Interviewer: The target is a permuted papain-like amidase of the YaeF/YiiX, C92 family, from Acetoanaerobium.

Target sequence: MKQQYIYLVFTKTGTWLSRTLNFFENSDYIHVSLGLDNPLNNLYSFGRTNPSNPFSGGFVVEDLSEGIYKRFEDTSLCIYRLKVTEKQYYILRKKISPFIISKHSYRYNFIGLFGLWFNLPVNRSFHFFCSQFVSLALTQAGIYRPQKAFGLIKPCDLLQIKALELVYKGTIKSYINEKSYAIEA

Starting minibinder: NNMSTNDTPEEWAQVERVIRKLARKIVKFERKHPEEGAEYLRIYKARMFKADWDYVMEQVEKARQ

Co-folded model of the target and the binder:
């Protein structure tokens, strides 16, 4: 039977997006994204949509070697993989598709971040923060069973998934160099 | 509003609860750090729909009195 994996990609403090506000308490991780095929590119999440505008926010398709991550190569990175069935993978891909197709209809759930401070979940149609999106997508695919309302799920809660397998821990710069070296060798 | 938000009554109730608590936090900060209050407001304002922010300021004005 072929092994099918998906990836959860976590970044720590060091990005300018949440430098002045701590919505995730004293957690080391401030951002999480979902990779379907690999942990490098086509990472799905909610975050800054315009790297030059700190107040932009919505659905994003990220590449660790490009954009905001290239500007902050010393950012701490942790990549996990999670074994899934072919059916779960198919459902997950189907659940992400509307976000890709209609990405301009989605906005970052800023009120929901403030809700985290007060332990008050905020569920607004077309509004998500990173861990809210990832947890919802994983739940709808039958991969994750939430222990809280989606509006209260933080990146550190997703780290509690027992089946996670560590793939990489280090800086973004070191990860990119490792991939380049492996290709050349 | 300049961004279309079609909240159901239940969704707005969630937003409203958060905004009321945020307004109290803003007033508390202003009273502790009067010289920094305006910058604090700018940071929050930049991250909201206009309609949500207008409600925040309504609640802040009530709490200031």
């Amino acid at each position: 039977m072929k092994q099918q994996y998906i990836y959860l990609v976590f970044t720590k403090t060091g990005t300018w997006l949440s430098r002045t506000l701590n919505f995730f308490e004293n957690s080391d991780y401030i951002h999480v994204s979902l990779g379907l095929d690999n942990p490098l590119n086509n990472l799905y999440s909610f975050g800054r949509t315009n790297p030059s505008n700190p107040f932009s926010g919505g659905f994003v398709v990220e590449d660790l070697s490009e954009g905001i991550y290239k500007r902050f190569e010393d950012t701490s990175l942790c990549i996990y993989r999670l074994k899934v069935t072919e059916k779960q993978y198919y459902i997950l891909r189907k659940k992400i598709s509307p976000f890709i197709i209609s990405k301009h209809s989605y906005r970052y759930n800023f009120i929901g971040l403030f809700g985290l401070w007060f332990n008050l979940p905020v569920n607004r149609s077309f509004h998500f923060f990173c861990s809210q999106f990832v947890s919802l997508a994983l739940t709808q695919a039958g991969i994750y069973r939430p222990q809280k309302a989606f509006g209260l799920i933080k990146p550190c809660d997703l780290l509690q998934i027992k089946a996670l397998e560590l793939v990489y821990k280090g800086t973004i710069k070191s990860y990119i160099n490792e991939k380049s070296y492996a290709i050349e060798a | 509003n300049n961004m279309s938000t079609n909240d159901t009554p239940e969704e707005w109730a969630q937003v409203e609860r958060v905004i009321r608590k945020l307004a109290r936090k803003i007033v508390k900060f202003e009273r502790k750090h009067p010289e920094e209050g305006a910058e604090y407001l700018r940071i929050y304002k930049a991250r909201m729909f206009k309609a949500d922010w207008d409600y925040v300021m309504e609640q802040v004005e009530k709490a200031r009195q």

Designer: All structures and binding changes here are computed predictions, not measurements.

Interviewer: How does editing the binder's Glu11 to Gln alter recognition of the target?

Designer: Predicted recognition improves, making this the parent sequence. On the first helix, Glu11 lay against target Arg124 and hydrogen-bonded to the Ser125 backbone. Gln11 instead rests on target Asn123 and bonds to its backbone, which may suit a neutral amide better.

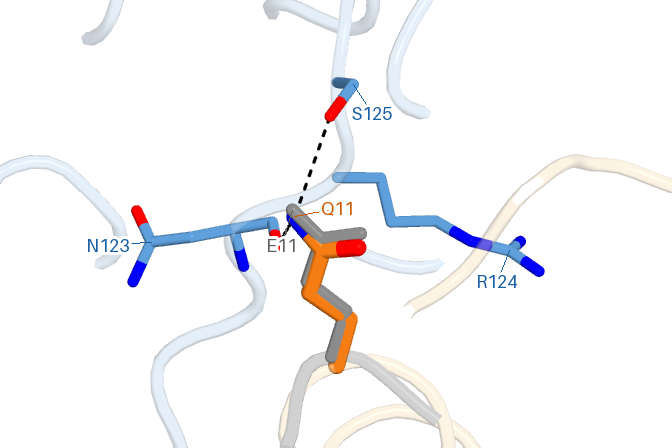
Glu11 to Gln near target Asn123, Arg124 and Ser125, with the old side chain gray, the new orange and target residues blue. In every panel, a dashed line is a polar contact in that particular model; the text follows the consensus of the predictions, so the two can differ.

Interviewer: Do Val18 to Leu and Lys21 to Thr help or hurt?

Designer: They hurt badly in the model, so the parent stays. Val18 nestled among target Ile111, Phe114, Gly115, Phe118, Leu120 and Val122; Leu18 keeps only the last two, and Thr21 loses Phe118. The binder shifts, breaking its hydrogen bonds to target Asn123. Leucine may fit this hollow poorly, though neither edit is isolated.

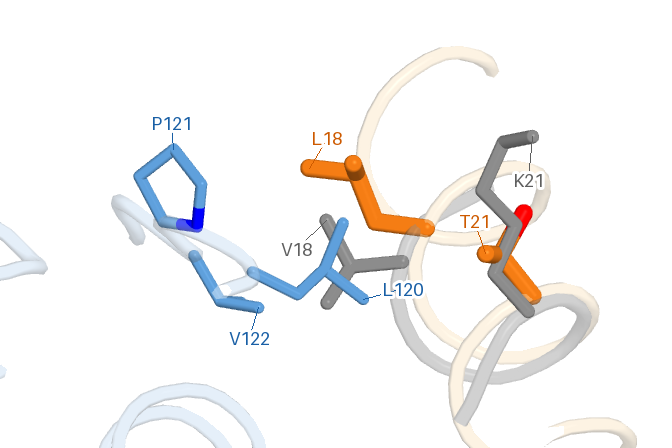
Val18 to Leu and Lys21 to Thr near target Leu120 and Val122, with the old binder laid onto the new pose.

Interviewer: Do Lys21 to Leu and Tyr40 to Phe compromise binding?

Designer: No, predicted binding roughly matches the parent, which stays. Leu21 keeps target Phe118 but loses Leu120. On the second helix, Phe40 lacks the hydroxyl that bonded to the target's Thr20 backbone, but reaches its Phe24 and Phe114, perhaps an even trade.

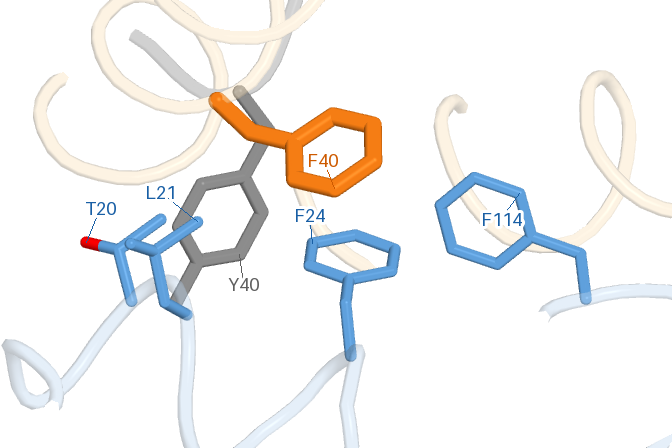
Tyr40 to Phe near target Thr20, Leu21, Phe24 and Phe114.

Interviewer: Are Tyr40 to Glu and Val56 to Phe favourable?

Designer: Yes, they are predicted to be, and both enter the parent sequence. Glu40 gives up target Leu21 and hydrogen-bonds to Thr20 itself rather than its backbone; a carboxylate suits a hydroxyl partner. Position 56, on the third helix, has no steady target contact either way, but could still contribute.

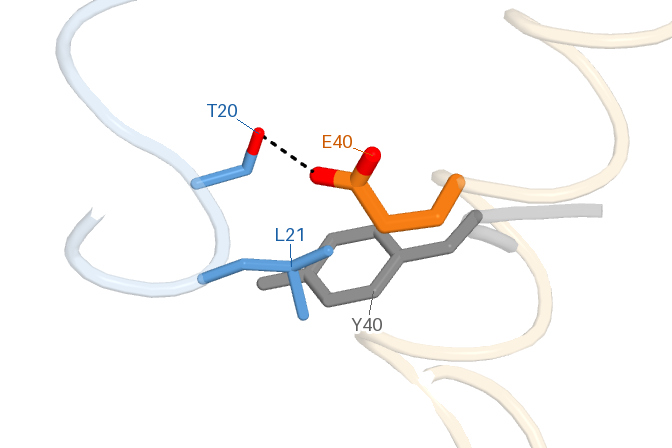
Tyr40 to Glu near target Thr20 and Leu21.

Interviewer: How do Ile19 to Val and Tyr44 to Gln alter recognition?

Designer: Predicted recognition worsens, so both are dropped. The shorter Val19 hardly reaches target Ile111, and Gln44 keeps Phe114 but loses Phe110. Binder Met48 also leaves Phe110 and Ile111. This hydrophobic patch probably needs more nonpolar bulk.

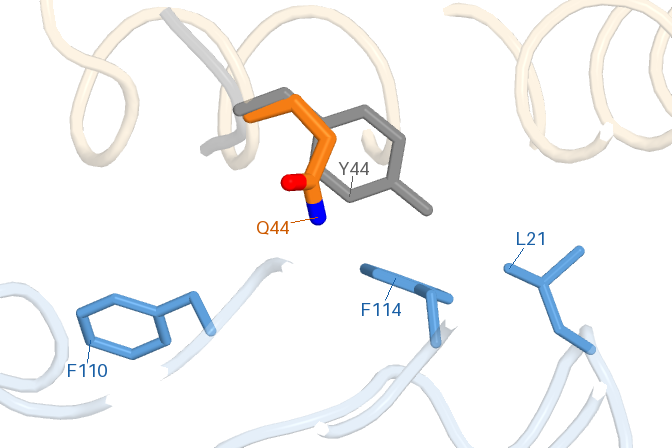
Tyr44 to Gln near target Leu21, Phe110 and Phe114.

Interviewer: Do Val18 to Ile and Lys21 to Gly help or hurt?

Designer: They are predicted to hurt, and neither is kept. Ile18 retains valine's partners, but Gly21 only grazes target Phe118, and binder Gln14 loses its bond to Asn123. Glycine may destabilise the helix, or isoleucine may crowd the hollow.

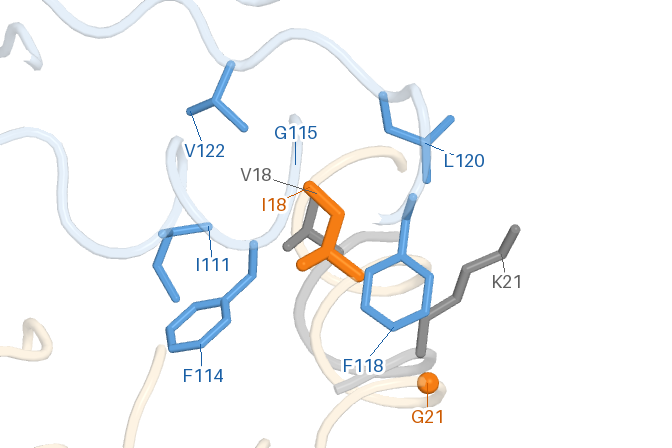
Val18 to Ile and Lys21 to Gly near target Ile111, Phe114, Phe118 and Leu120.

Interviewer: Do Trp12 to Arg and Arg47 to Gln compromise binding?

Designer: No, modelled binding is about level, and the parent stands. Trp12 only brushed target Arg124; Arg12 puts a like charge nearby. Gln47 loses target Trp16 but keeps Phe55, Phe110 and the hydrogen bond to the Phe55 backbone, so a positive charge seems unnecessary there.

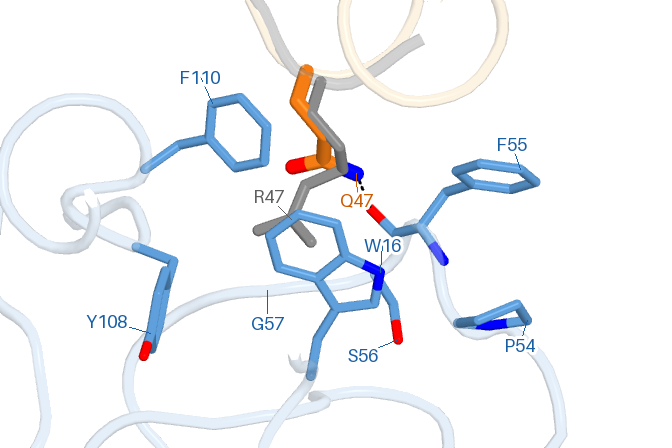
Arg47 to Gln near target Trp16, Phe55 and Phe110.

Interviewer: Are Asn1 to Asp and Lys21 to Val favourable?

Designer: They are neutral in the prediction, and are not adopted. Position 1 has no lasting target contact with either residue. Val21 leans on target Phe118 as lysine did, suggesting that nonpolar carbon is enough for that contact.

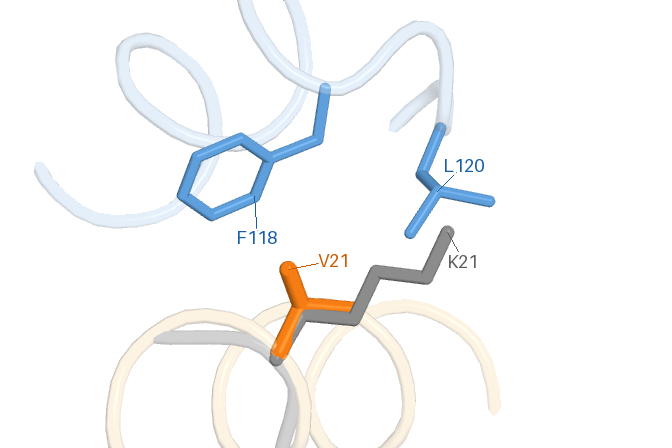
Lys21 to Val near target Phe118 and Leu120.

Interviewer: How do Glu39 to Gln and Ile43 to Met alter recognition?

Designer: Predicted recognition is essentially unchanged, as is the parent. Neither residue at 39 engages the target steadily. Met43 keeps target Phe55 and trades Trp16 for Phe110, one aromatic neighbour for another.

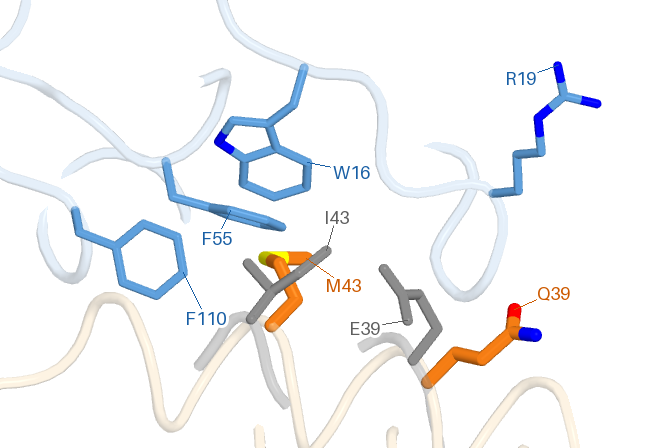
Ile43 to Met and Glu39 to Gln near target Trp16, Phe55 and Phe110.

Interviewer: Do Gln11 to Val and Phe49 to Tyr help or hurt?

Designer: They help in the model, and both join the parent sequence. Val11 gives up the backbone hydrogen bond but touches both Asn123 and Arg124 on the target. In the binder's loop, Phe49 rested on target His127; Tyr49 adds a hydrogen bond to it and also meets Arg124. Enclosing that arginine may help, with credit unresolved between the edits.

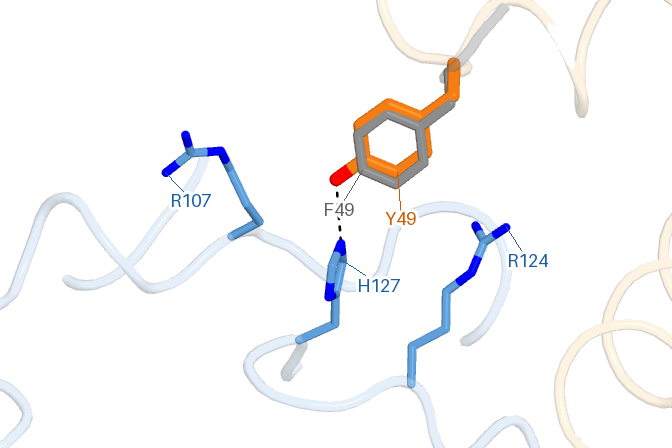
Phe49 to Tyr near target Arg107, Arg124 and His127.

Interviewer: Do Leu22 to Ala and Lys25 to Ile compromise binding?

Designer: Yes, predicted binding suffers, so the parent stays. Ala22 still touches target Phe114 and Phe118, and Ile25 adds Trp117 to its Phe118 contact, but alanine presumably covers those rings less well. Farther away, binder Asp7 loses its salt bridge to target Arg124.

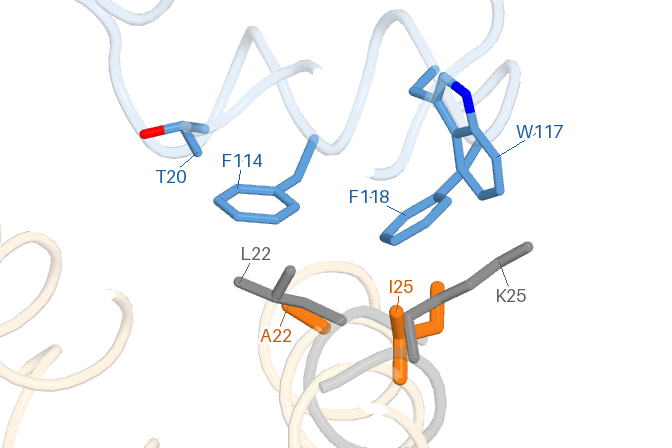
Leu22 to Ala and Lys25 to Ile near target Phe114, Trp117 and Phe118.

Interviewer: Are Arg47 to Phe and Asp52 to Glu favourable?

Designer: No, they are predicted to be unfavourable, and are discarded. Phe47 adds target Trp16 and Pro54, but its ring cannot hydrogen-bond to the Phe55 backbone. Glu52 keeps the salt bridge to target Arg124, while binder Tyr49 stops resting on His127. Either the lost bond or the longer acid could be responsible.

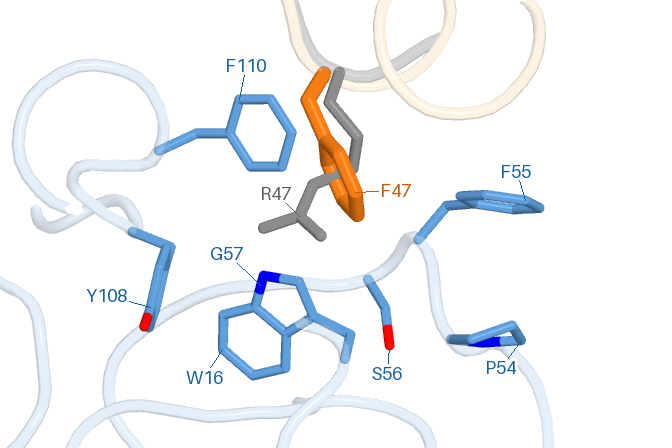
Arg47 to Phe near target Trp16, Pro54, Phe55 and Phe110.

Interviewer: How do Phe29 to Met and Tyr49 to Asp alter recognition?

Designer: Modelled recognition worsens, and the parent stands. Met29 loses phenylalanine's hold on target Arg19 and Thr20. Asp49 still bonds to target His127 and forms salt bridges with Arg107 and Arg124, but these apparently cannot make up for removing both rings.

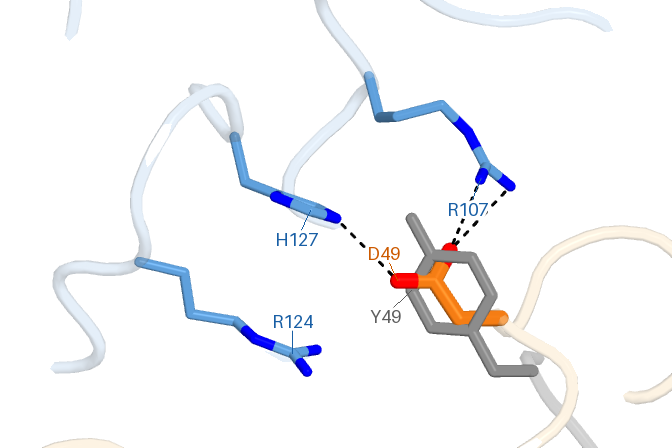
Tyr49 to Asp near target Arg107, Arg124 and His127.

Interviewer: Does Val15 to Leu help or hurt?

Designer: It is predicted to hurt, so valine stays. Leu15 keeps target Arg124 and reaches Ile111, but binder Asp7 loses its salt bridge and Val11 loses both its target partners. The longer side chain probably pushes its neighbours out of place.

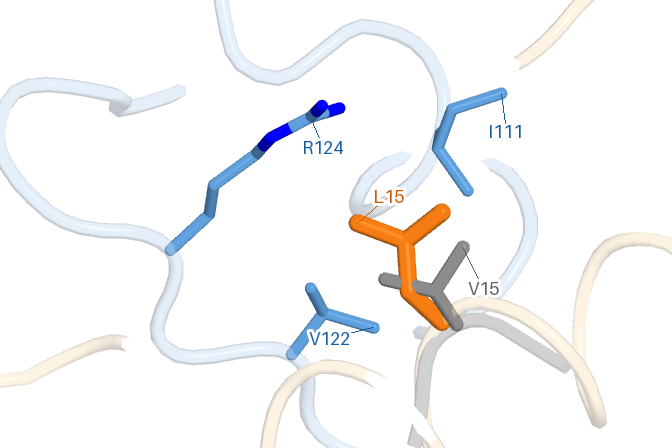
Val15 to Leu near target Ile111, Val122 and Arg124.

Interviewer: Does Ile26 to Leu compromise binding?

Designer: No, predicted binding is comparable, and the parent stays. Ile26 touched target Thr20, whereas Leu26 has no steady partner, so that contact seems to matter little.

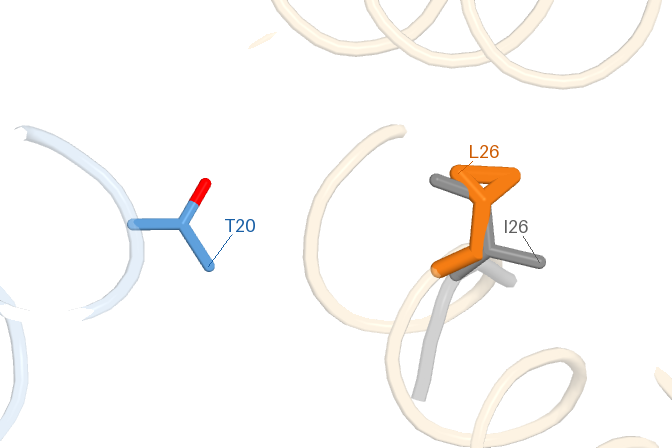
Ile26 to Leu near target Thr20.

Interviewer: Are Tyr44 to Ala and Arg47 to Lys favourable?

Designer: No, the prediction is unfavourable, and neither is kept. Tyr44 lay against target Trp16, Phe110 and Phe114 and hydrogen-bonded to Ser18 and Thr20; Ala44 just skims Trp16. Lys47 preserves arginine's contacts and adds others, making the missing tyrosine the likelier cause.

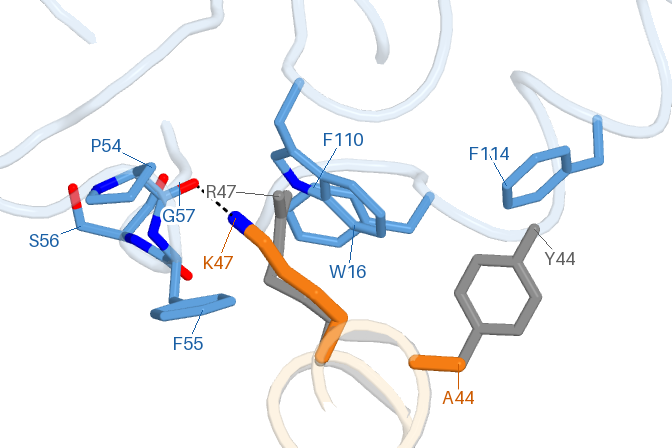
Tyr44 to Ala and Arg47 to Lys near target Trp16, Phe55, Phe110 and Phe114.

Interviewer: How do Val11 to Trp and Met48 to Tyr alter recognition?

Designer: Predicted recognition worsens sharply, and the parent stays. Val11 sat against target Asn123 and Arg124, and Met48 against Phe110 and Ile111. The variant has no reliable modelled placement, so crowding by the larger rings is only a guess.

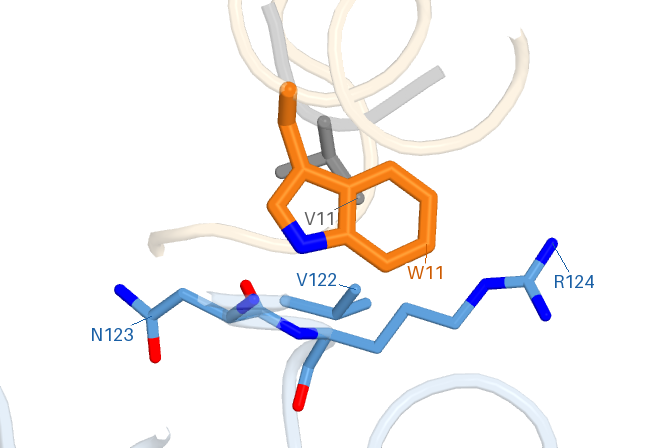
Val11 to Trp near target Val122, Asn123 and Arg124, with the variant laid onto the earlier design's pose.

Interviewer: Does Val11 to Ile help or hurt?

Designer: Neither, in the prediction, so valine remains. Ile11 touches the same target residues, Asn123 and Arg124, suggesting room for one more carbon but no reward.

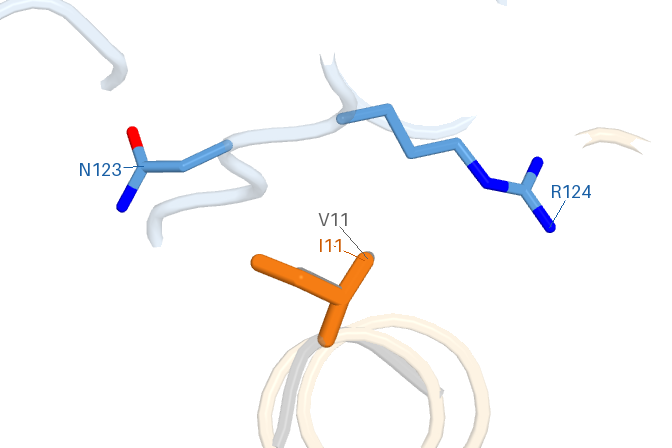
Val11 to Ile near target Asn123 and Arg124.

Interviewer: Which design is best overall?

Designer: The one carrying Glu11 to Val, Tyr40 to Glu, Phe49 to Tyr and Val56 to Phe. It is predicted to bind far better than the start, with a confidently modelled interface.

Its sequence: NNMSTNDTPEVWAQVERVIRKLARKIVKFERKHPEEGAEELRIYKARMYKADWDYFMEQVEKARQ

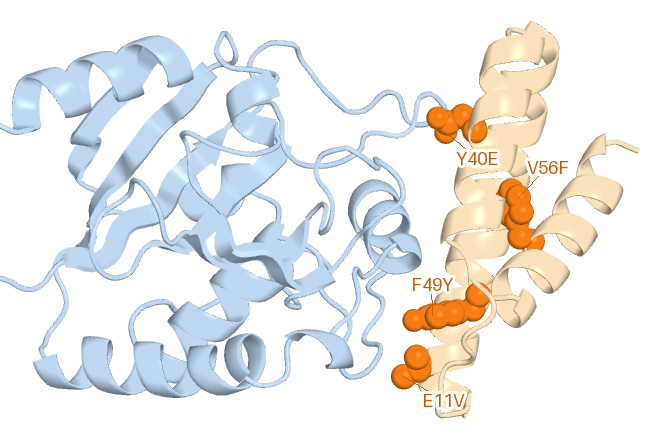
The final complex, with the target pale blue, the binder pale orange and side chains that differ from the start as orange spheres.

Interviewer: What does this target want from a binder?

Designer: The predictions favour close nonpolar cover for target Phe110, Ile111, Phe114 and Phe118, supplied by binder Val18, Ile19, Leu22, Tyr44 and Met48. Around target Arg124, they favour valine or isoleucine at 11, valine at 15, Tyr49 reaching His127, and salt bridges from Asp7 and Asp52, with Gln14 bonding to the target's Asn123 backbone. Near target Ser18 to Thr20, they favour hydrogen bonds from Glu40 and Tyr44, with Phe29 alongside. Position 47 seems to suit a hydrogen-bond donor for the target's Phe55 backbone, while 21, 26 and 43 tolerate other hydrophobic side chains.

Most edits come in pairs, so individual blame is uncertain, but the predictions argue against enlarging 15 or 18, bulky rings at 11 and 48 together, glycine at 21, shrinking 22 or 44, and giving up the rings at 29 and 49.